# Sequence edits in a nanobody against a HutD/Ves family protein

Target, a HutD/Ves family protein from Pseudomonas sp.: MSRVHVLQARGYPRMAWKNGGGFTEEIARDQGQGLDGFGWRLSIADIQASGAFSSFAGYQRIITVLQGDGMRLLVDGQPSRPLLPFDGFAFDGASEVDCQLEGNDTLLALDVQGRCCLIELDPR

Starting nanobody binder, numbered sequentially along the chain: QVQLAETGGGLVQPGGARTLSCAASESIGLIVAWGWYRQAPGKPRELVAEIIMLLFIRYGDSLKGRFTISRDNAANTVNLQMNNLAPEDTALYYCNAKVLSRRELLEYWGQGTQVTVSS

The structures and the effects of all edits were inferred from computational predictions of the interface, not measured.

(1) The first mutant combined p.Arg103Ser and p.Leu105Phe in the binder's CDR3, and the modelled interface deteriorated sharply against the starting design, which remained the reference. Binder Arg103 had formed salt bridges with target Glu25 and Asp46 and rested on Ile44. Binder Leu105 had lain among target Leu7, Ala28, Trp40 and Leu42, with a backbone hydrogen bond to Leu7. The mutant could not be placed reliably on the target, so lost charge pairing and crowding were only possible causes.

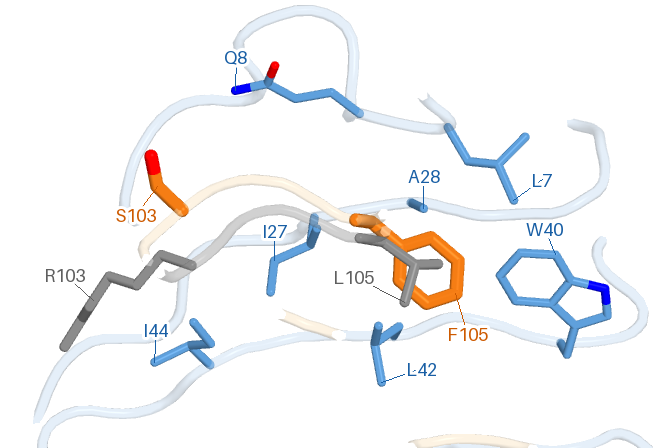
Binder edits p.Arg103Ser and p.Leu105Phe, with old side chains gray, new ones orange, and target residues including Leu7, Trp40 and Ile44 blue. Here and below, any dashes link polar atoms that lie close in one sampled model; some don't hold up in repeat predictions, and the text doesn't count them.

(2) With p.Leu55Tyr in CDR2 and p.Lys98Pro in CDR3, the modelled interface was essentially unchanged, and neither edit was kept. Binder Tyr55 gave up target Phe89 but reached Asp87 and Pro123 and hydrogen-bonded to the Phe86 backbone. Binder Pro98 lost the lysine's contact with target Leu7. The gains and losses may have cancelled.

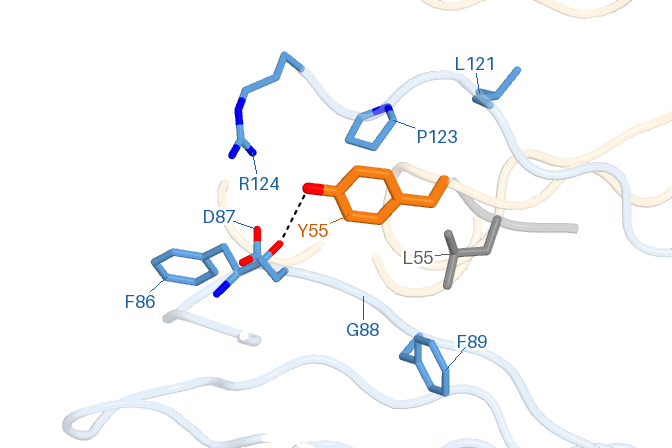
Binder edit p.Leu55Tyr beside target Phe86, Asp87, Gly88 and Pro123.

(3) Pairing p.Phe56Met in CDR2 with p.Tyr108Phe in CDR3 left the modelled interface about level, so the reference stood. Binder Met56 stayed on target Ile62 and traded Leu118 for Gln60 and Cys116. Binder Phe108 met target Val4 as tyrosine had, suggesting that this contact did not need the hydroxyl.

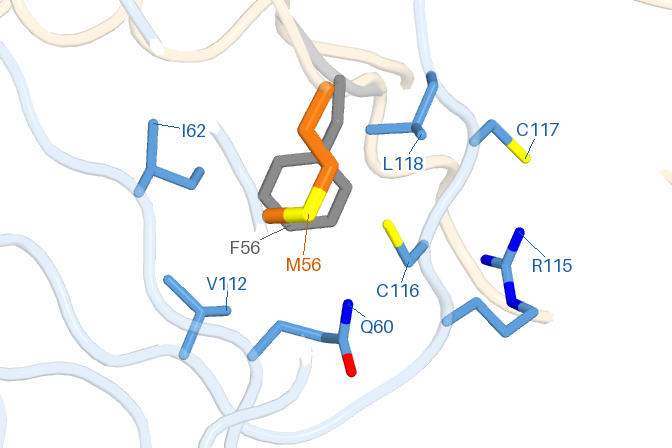
Binder edit p.Phe56Met with target Gln60, Ile62, Cys116 and Leu118.

(4) The edits p.Phe56Val in CDR2 and p.Glu104Val in CDR3 improved the modelled interface, and this mutant became the reference. Binder Val56 retained target Ile62 and Leu118 and added Cys116, while neighbouring binder Leu55 gained target Ala90 and a backbone hydrogen bond with Ile119. Binder Val104 only grazed target Val6 and Ile27, whereas the glutamate had rested on Val6. A compact, β-branched residue at 56 may have helped CDR2 lie along the target chain, but the two edits' contributions could not be separated.

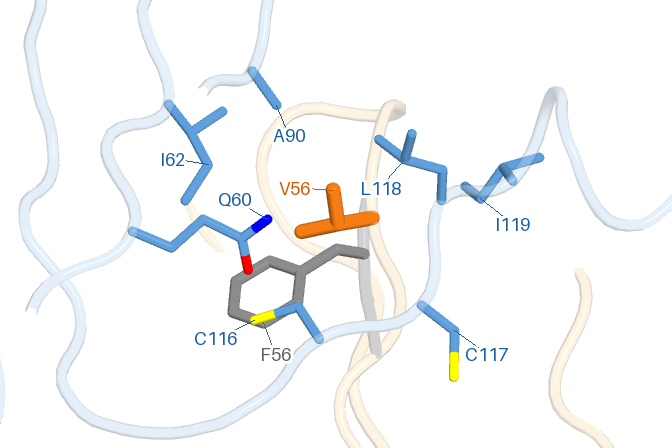
Binder edit p.Phe56Val among target Ile62, Cys116 and Leu118.

(5) When p.Leu30Gly in CDR1 accompanied p.Val56Leu in CDR2, the modelled interface deteriorated, and both were dropped. Binder Gly30 lost the leucine's faint contacts with target Leu66, Phe86 and Leu108. Binder Leu56 kept all of valine's partners and added target Ala90, so the contacts offered little explanation. Added loop flexibility or a poorer fit at 56 could have been responsible.

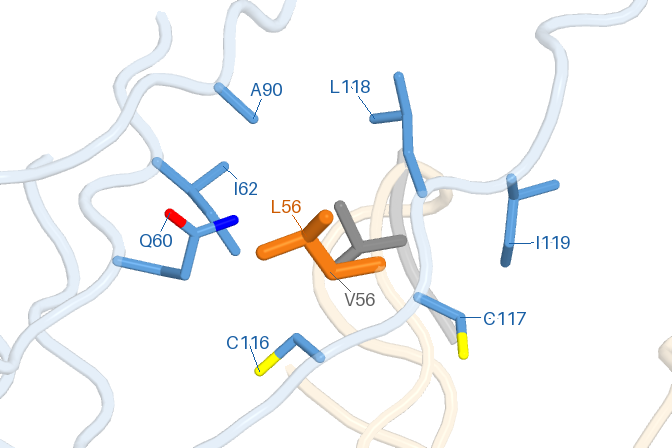
Binder edit p.Val56Leu with target Ile62, Ala90, Cys116 and Leu118.

(6) The single CDR1 edit p.Ala33Ile made the modelled interface deteriorate and was not retained. Binder Ala33 had made no consistent target contact. Isoleucine reached target Leu110, but adjacent binder Val32 lost target Leu42. The extra bulk probably displaced its neighbour, showing how a new hydrophobic contact can cost an existing one.

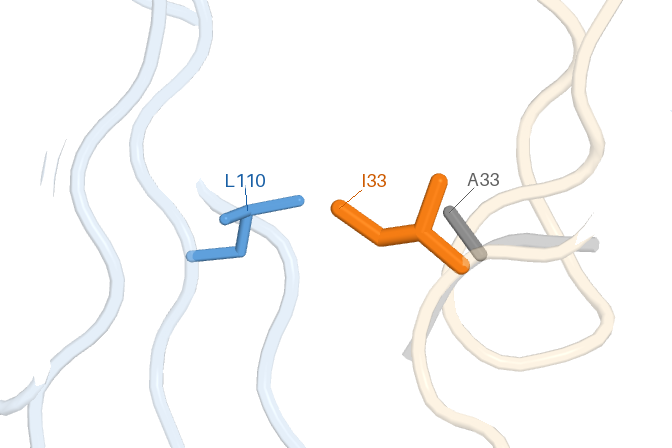
Binder edit p.Ala33Ile next to target Leu110.

(7) In the mutant carrying p.Val32Ile in CDR1 and p.Leu55Pro in CDR2, the modelled interface deteriorated, leaving the reference in place. Binder Ile32 touched target Leu42 as valine had. Binder Pro55 kept target Gly88 and the backbone bond with Ile119 but lost Phe89 and Ala90. Proline's short reach was a plausible cause, although binder Leu54 gained contacts and neither edit was tested alone.

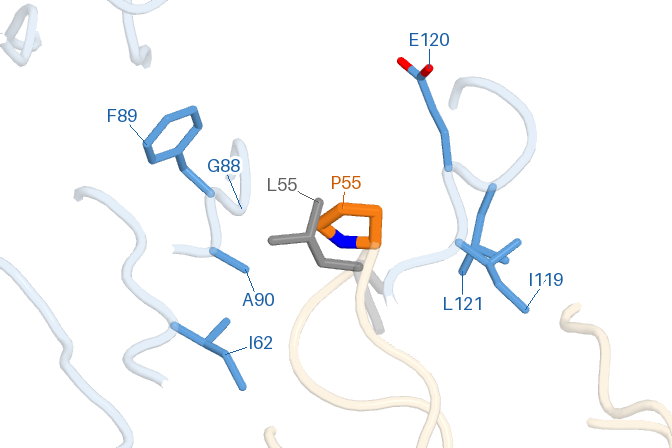
Binder edit p.Leu55Pro near target Gly88, Phe89, Ala90 and Ile119.

(8) Introducing p.Arg58Phe in CDR2 and p.Glu107Tyr in CDR3 caused the modelled interface to deteriorate, and the mutant was set aside. Binder Arg58 had leaned on target Val112 and Cys116, whereas phenylalanine merely brushed Cys116 and nearby residues. Binder Tyr107 preserved the backbone bond with target His5 and added a contact with Glu120. That gain apparently failed to offset a looser CDR2, where binder Val56 also lost target Leu118.

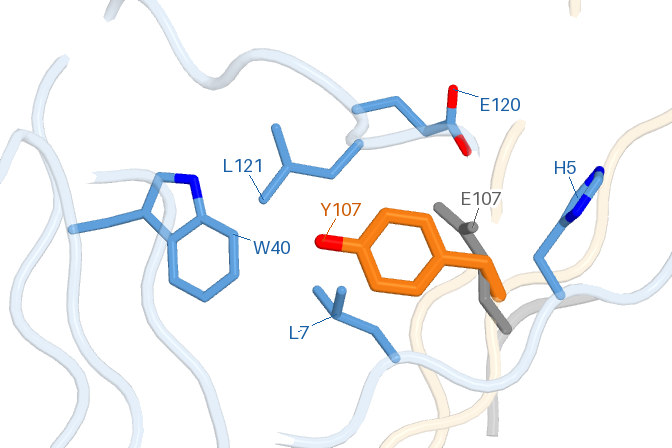
Binder edit p.Glu107Tyr with target His5, Leu7 and Glu120.

(9) After p.Leu55Ile in CDR2 and p.Leu105Phe in CDR3, the modelled interface deteriorated, and the reference was unchanged. Binder Ile55 exchanged target Ala90 for Ile62 and Leu121, and binder Phe105 added target Ile27 to the leucine's partners. Elsewhere, binder Val32, Val56 and Lys98 lost target Leu42, Leu118 and Leu7, respectively. The altered shapes may have been accommodated at the expense of the surrounding fit.

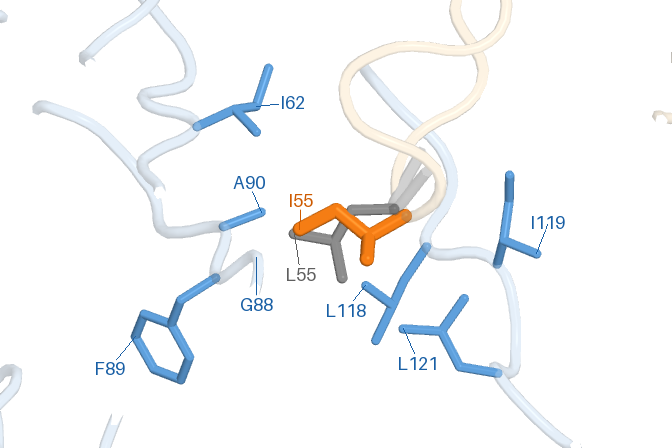
Binder edit p.Leu55Ile among target Ile62, Gly88, Phe89 and Leu121.

(10) Two CDR3 edits, p.Leu100Thr and p.Tyr108Arg, brought a large deterioration of the modelled interface and were discarded. Binder Thr100 still met target Leu108, and binder Arg108 still met target Val4, while binder Arg58 and Lys98 lost target Val112 and Leu7, respectively. These shifts did not clearly explain the size of the effect. Both edits put more polar groups against hydrophobic residues, which may have carried a cost in shedding water.

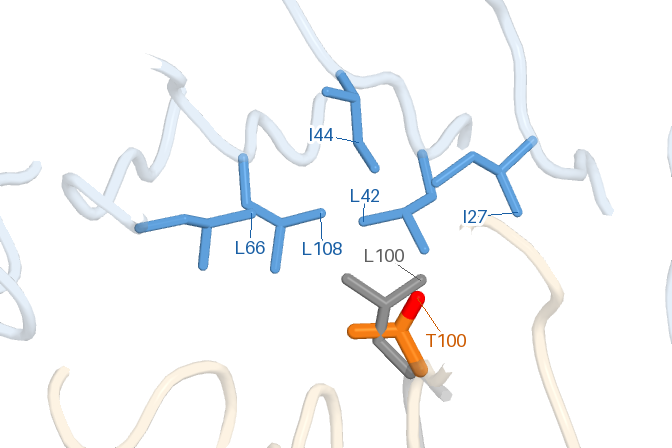
Binder edit p.Leu100Thr with target Ile44, Leu66 and Leu108.

(11) On its own, p.Leu30Asn in CDR1 made no appreciable difference to the modelled interface and was not adopted. The asparagine had no lasting target contact, but binder Leu30 had only skimmed target Leu66, Phe86 and Leu108. Those marginal contacts seemed to contribute little.

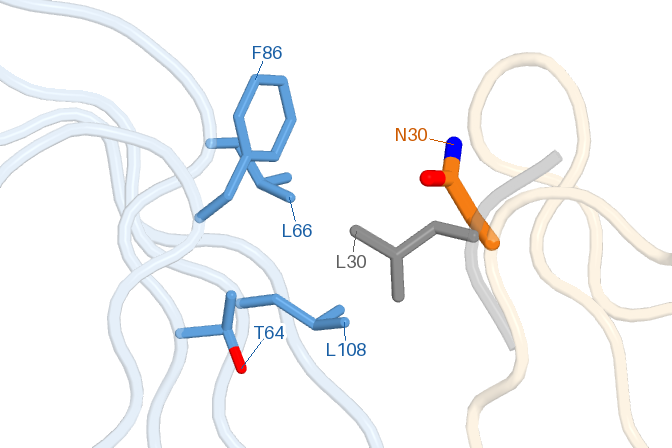
Binder edit p.Leu30Asn near target Leu66, Phe86 and Leu108.

(12) With p.Arg103Phe alone in CDR3, the modelled interface deteriorated, so arginine stayed. Binder Phe103 maintained contact with target Ile44 but could not form the salt bridges to Glu25 and Asp46. This acidic pair appeared to favor a positive partner, even with target Arg14 close by.

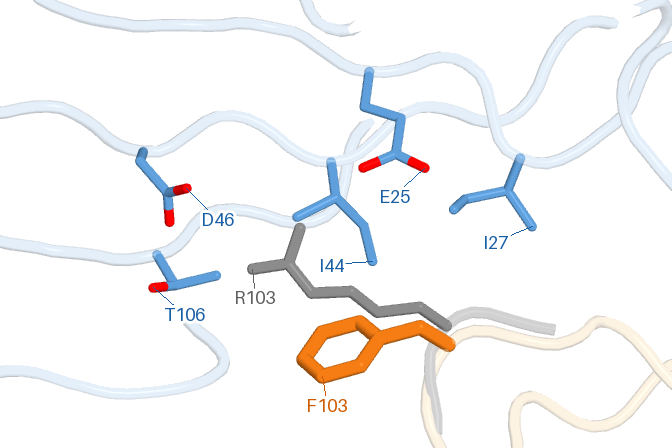
Binder edit p.Arg103Phe with target Glu25, Ile44 and Asp46.

(13) The next mutant joined p.Val56Leu in CDR2 to the CDR3 reversion p.Val104Glu; the modelled interface deteriorated, and both valines remained. Binder Glu104 again rested on target Val6, but binder Leu56 lost target Cys116, and binder Leu55 lost target Ala90. Leucine at 56 had now appeared in two poorer mutants, consistent with a preference for valine, though each carried a second edit.

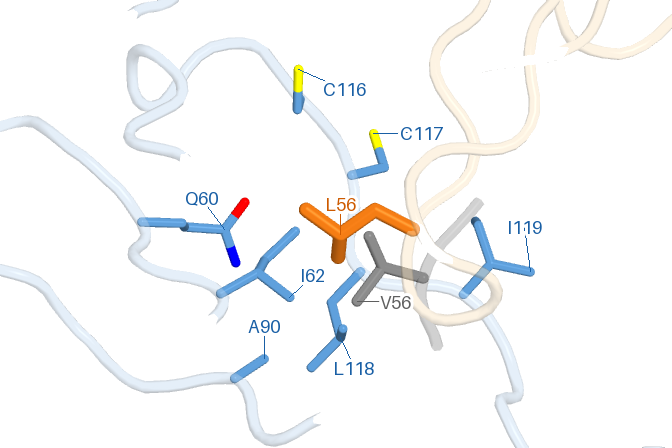
Binder edit p.Val56Leu beside target Ile62, Cys116 and Leu118.

(14) Under p.Leu54Asn in CDR2 and p.Tyr108Ala in CDR3, the modelled interface improved, giving a new reference. Binder residue 54 lay at the fringe both before and after, lightly touching target Ile119. Binder Ala108 only grazed target Arg3 and Val4, whereas tyrosine had sat against Val4. Meanwhile, binder Met53 gained target Thr64, and binder Val104 settled onto target Val6. Removing the ring may have let the loops seat better, but neither edit could be credited alone.

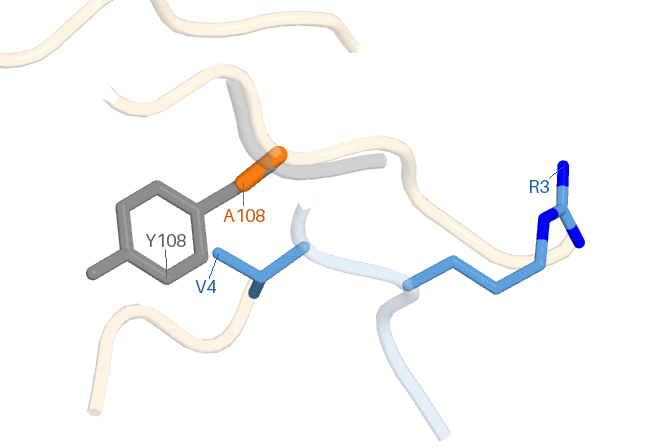
Binder edit p.Tyr108Ala next to target Arg3 and Val4.

(15) The CDR2 edit p.Ile52Leu improved the modelled interface and was carried forward. Binder Leu52 kept target Ile62 and Leu110 and extended to Val112. Binder Met53 exchanged target Thr64 for Leu110, and binder Leu55 gained target Ile62. Since leucine and isoleucine are isomers, the benefit probably came from shape, with the branch farther from the backbone better matching this hydrophobic surface.

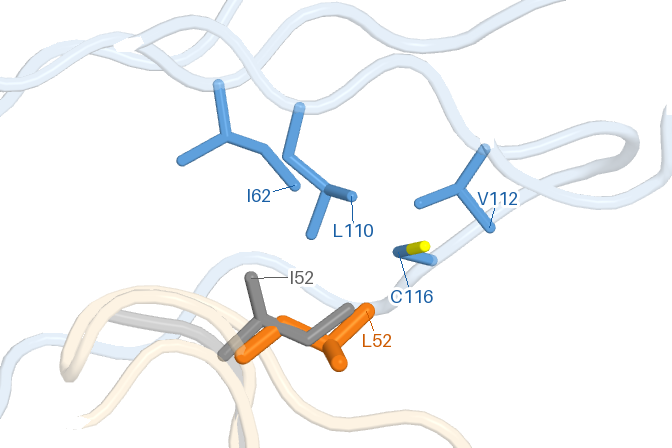
Binder edit p.Ile52Leu with target Ile62, Leu110 and Val112.

The best design carried p.Ile52Leu, p.Leu54Asn, p.Phe56Val, p.Glu104Val and p.Tyr108Ala. Its modelled interface was confidently predicted and greatly improved over the start.

Final nanobody: QVQLAETGGGLVQPGGARTLSCAASESIGLIVAWGWYRQAPGKPRELVAEILMNLVIRYGDSLKGRFTISRDNAANTVNLQMNNLAPEDTALYYCNAKVLSRRVLLEAWGQGTQVTVSS

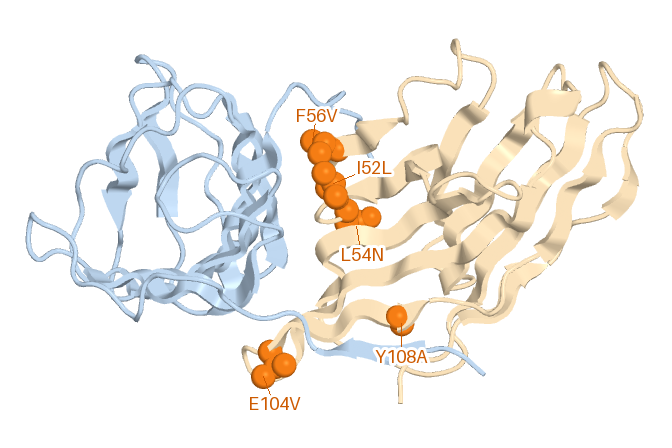
The whole final complex, with the target pale blue, the binder pale orange and side chains that differ from the start as orange spheres.

The predictions favored a binder that covered the target's hydrophobic strands with well-fitted nonpolar side chains and paired with its backbone near both ends of the chain. In CDR2, Leu52, Met53, Leu55 and Val56 gathered around target Ile62, Arg58 lay against target Val112, and residues 55 and 57 made backbone bonds with target Ile119 and Cys117. In CDR3, Leu100 met target Leu108, Leu105 occupied the site between target Leu7, Ala28, Trp40 and Leu42, and Arg103 supplied a positive charge for target Glu25 and Asp46. Binder residues 105, 107 and 109 paired with the backbone of target Leu7, His5 and Arg3. Binder Asn54, Val104 and Ala108 were favored only as members of paired edits, and position 30 tolerated asparagine.

Single edits argued against isoleucine's bulk at binder position 33 and against trading the charge at 103 for a phenyl ring. Less certainly, because the edits came in pairs, the predictions disfavored proline or isoleucine at 55, leucine at 56, phenylalanine at 58 or 105, and threonine at 100 together with arginine at 108. Overall, they favored side chains that added contact while preserving the fit of their neighbours.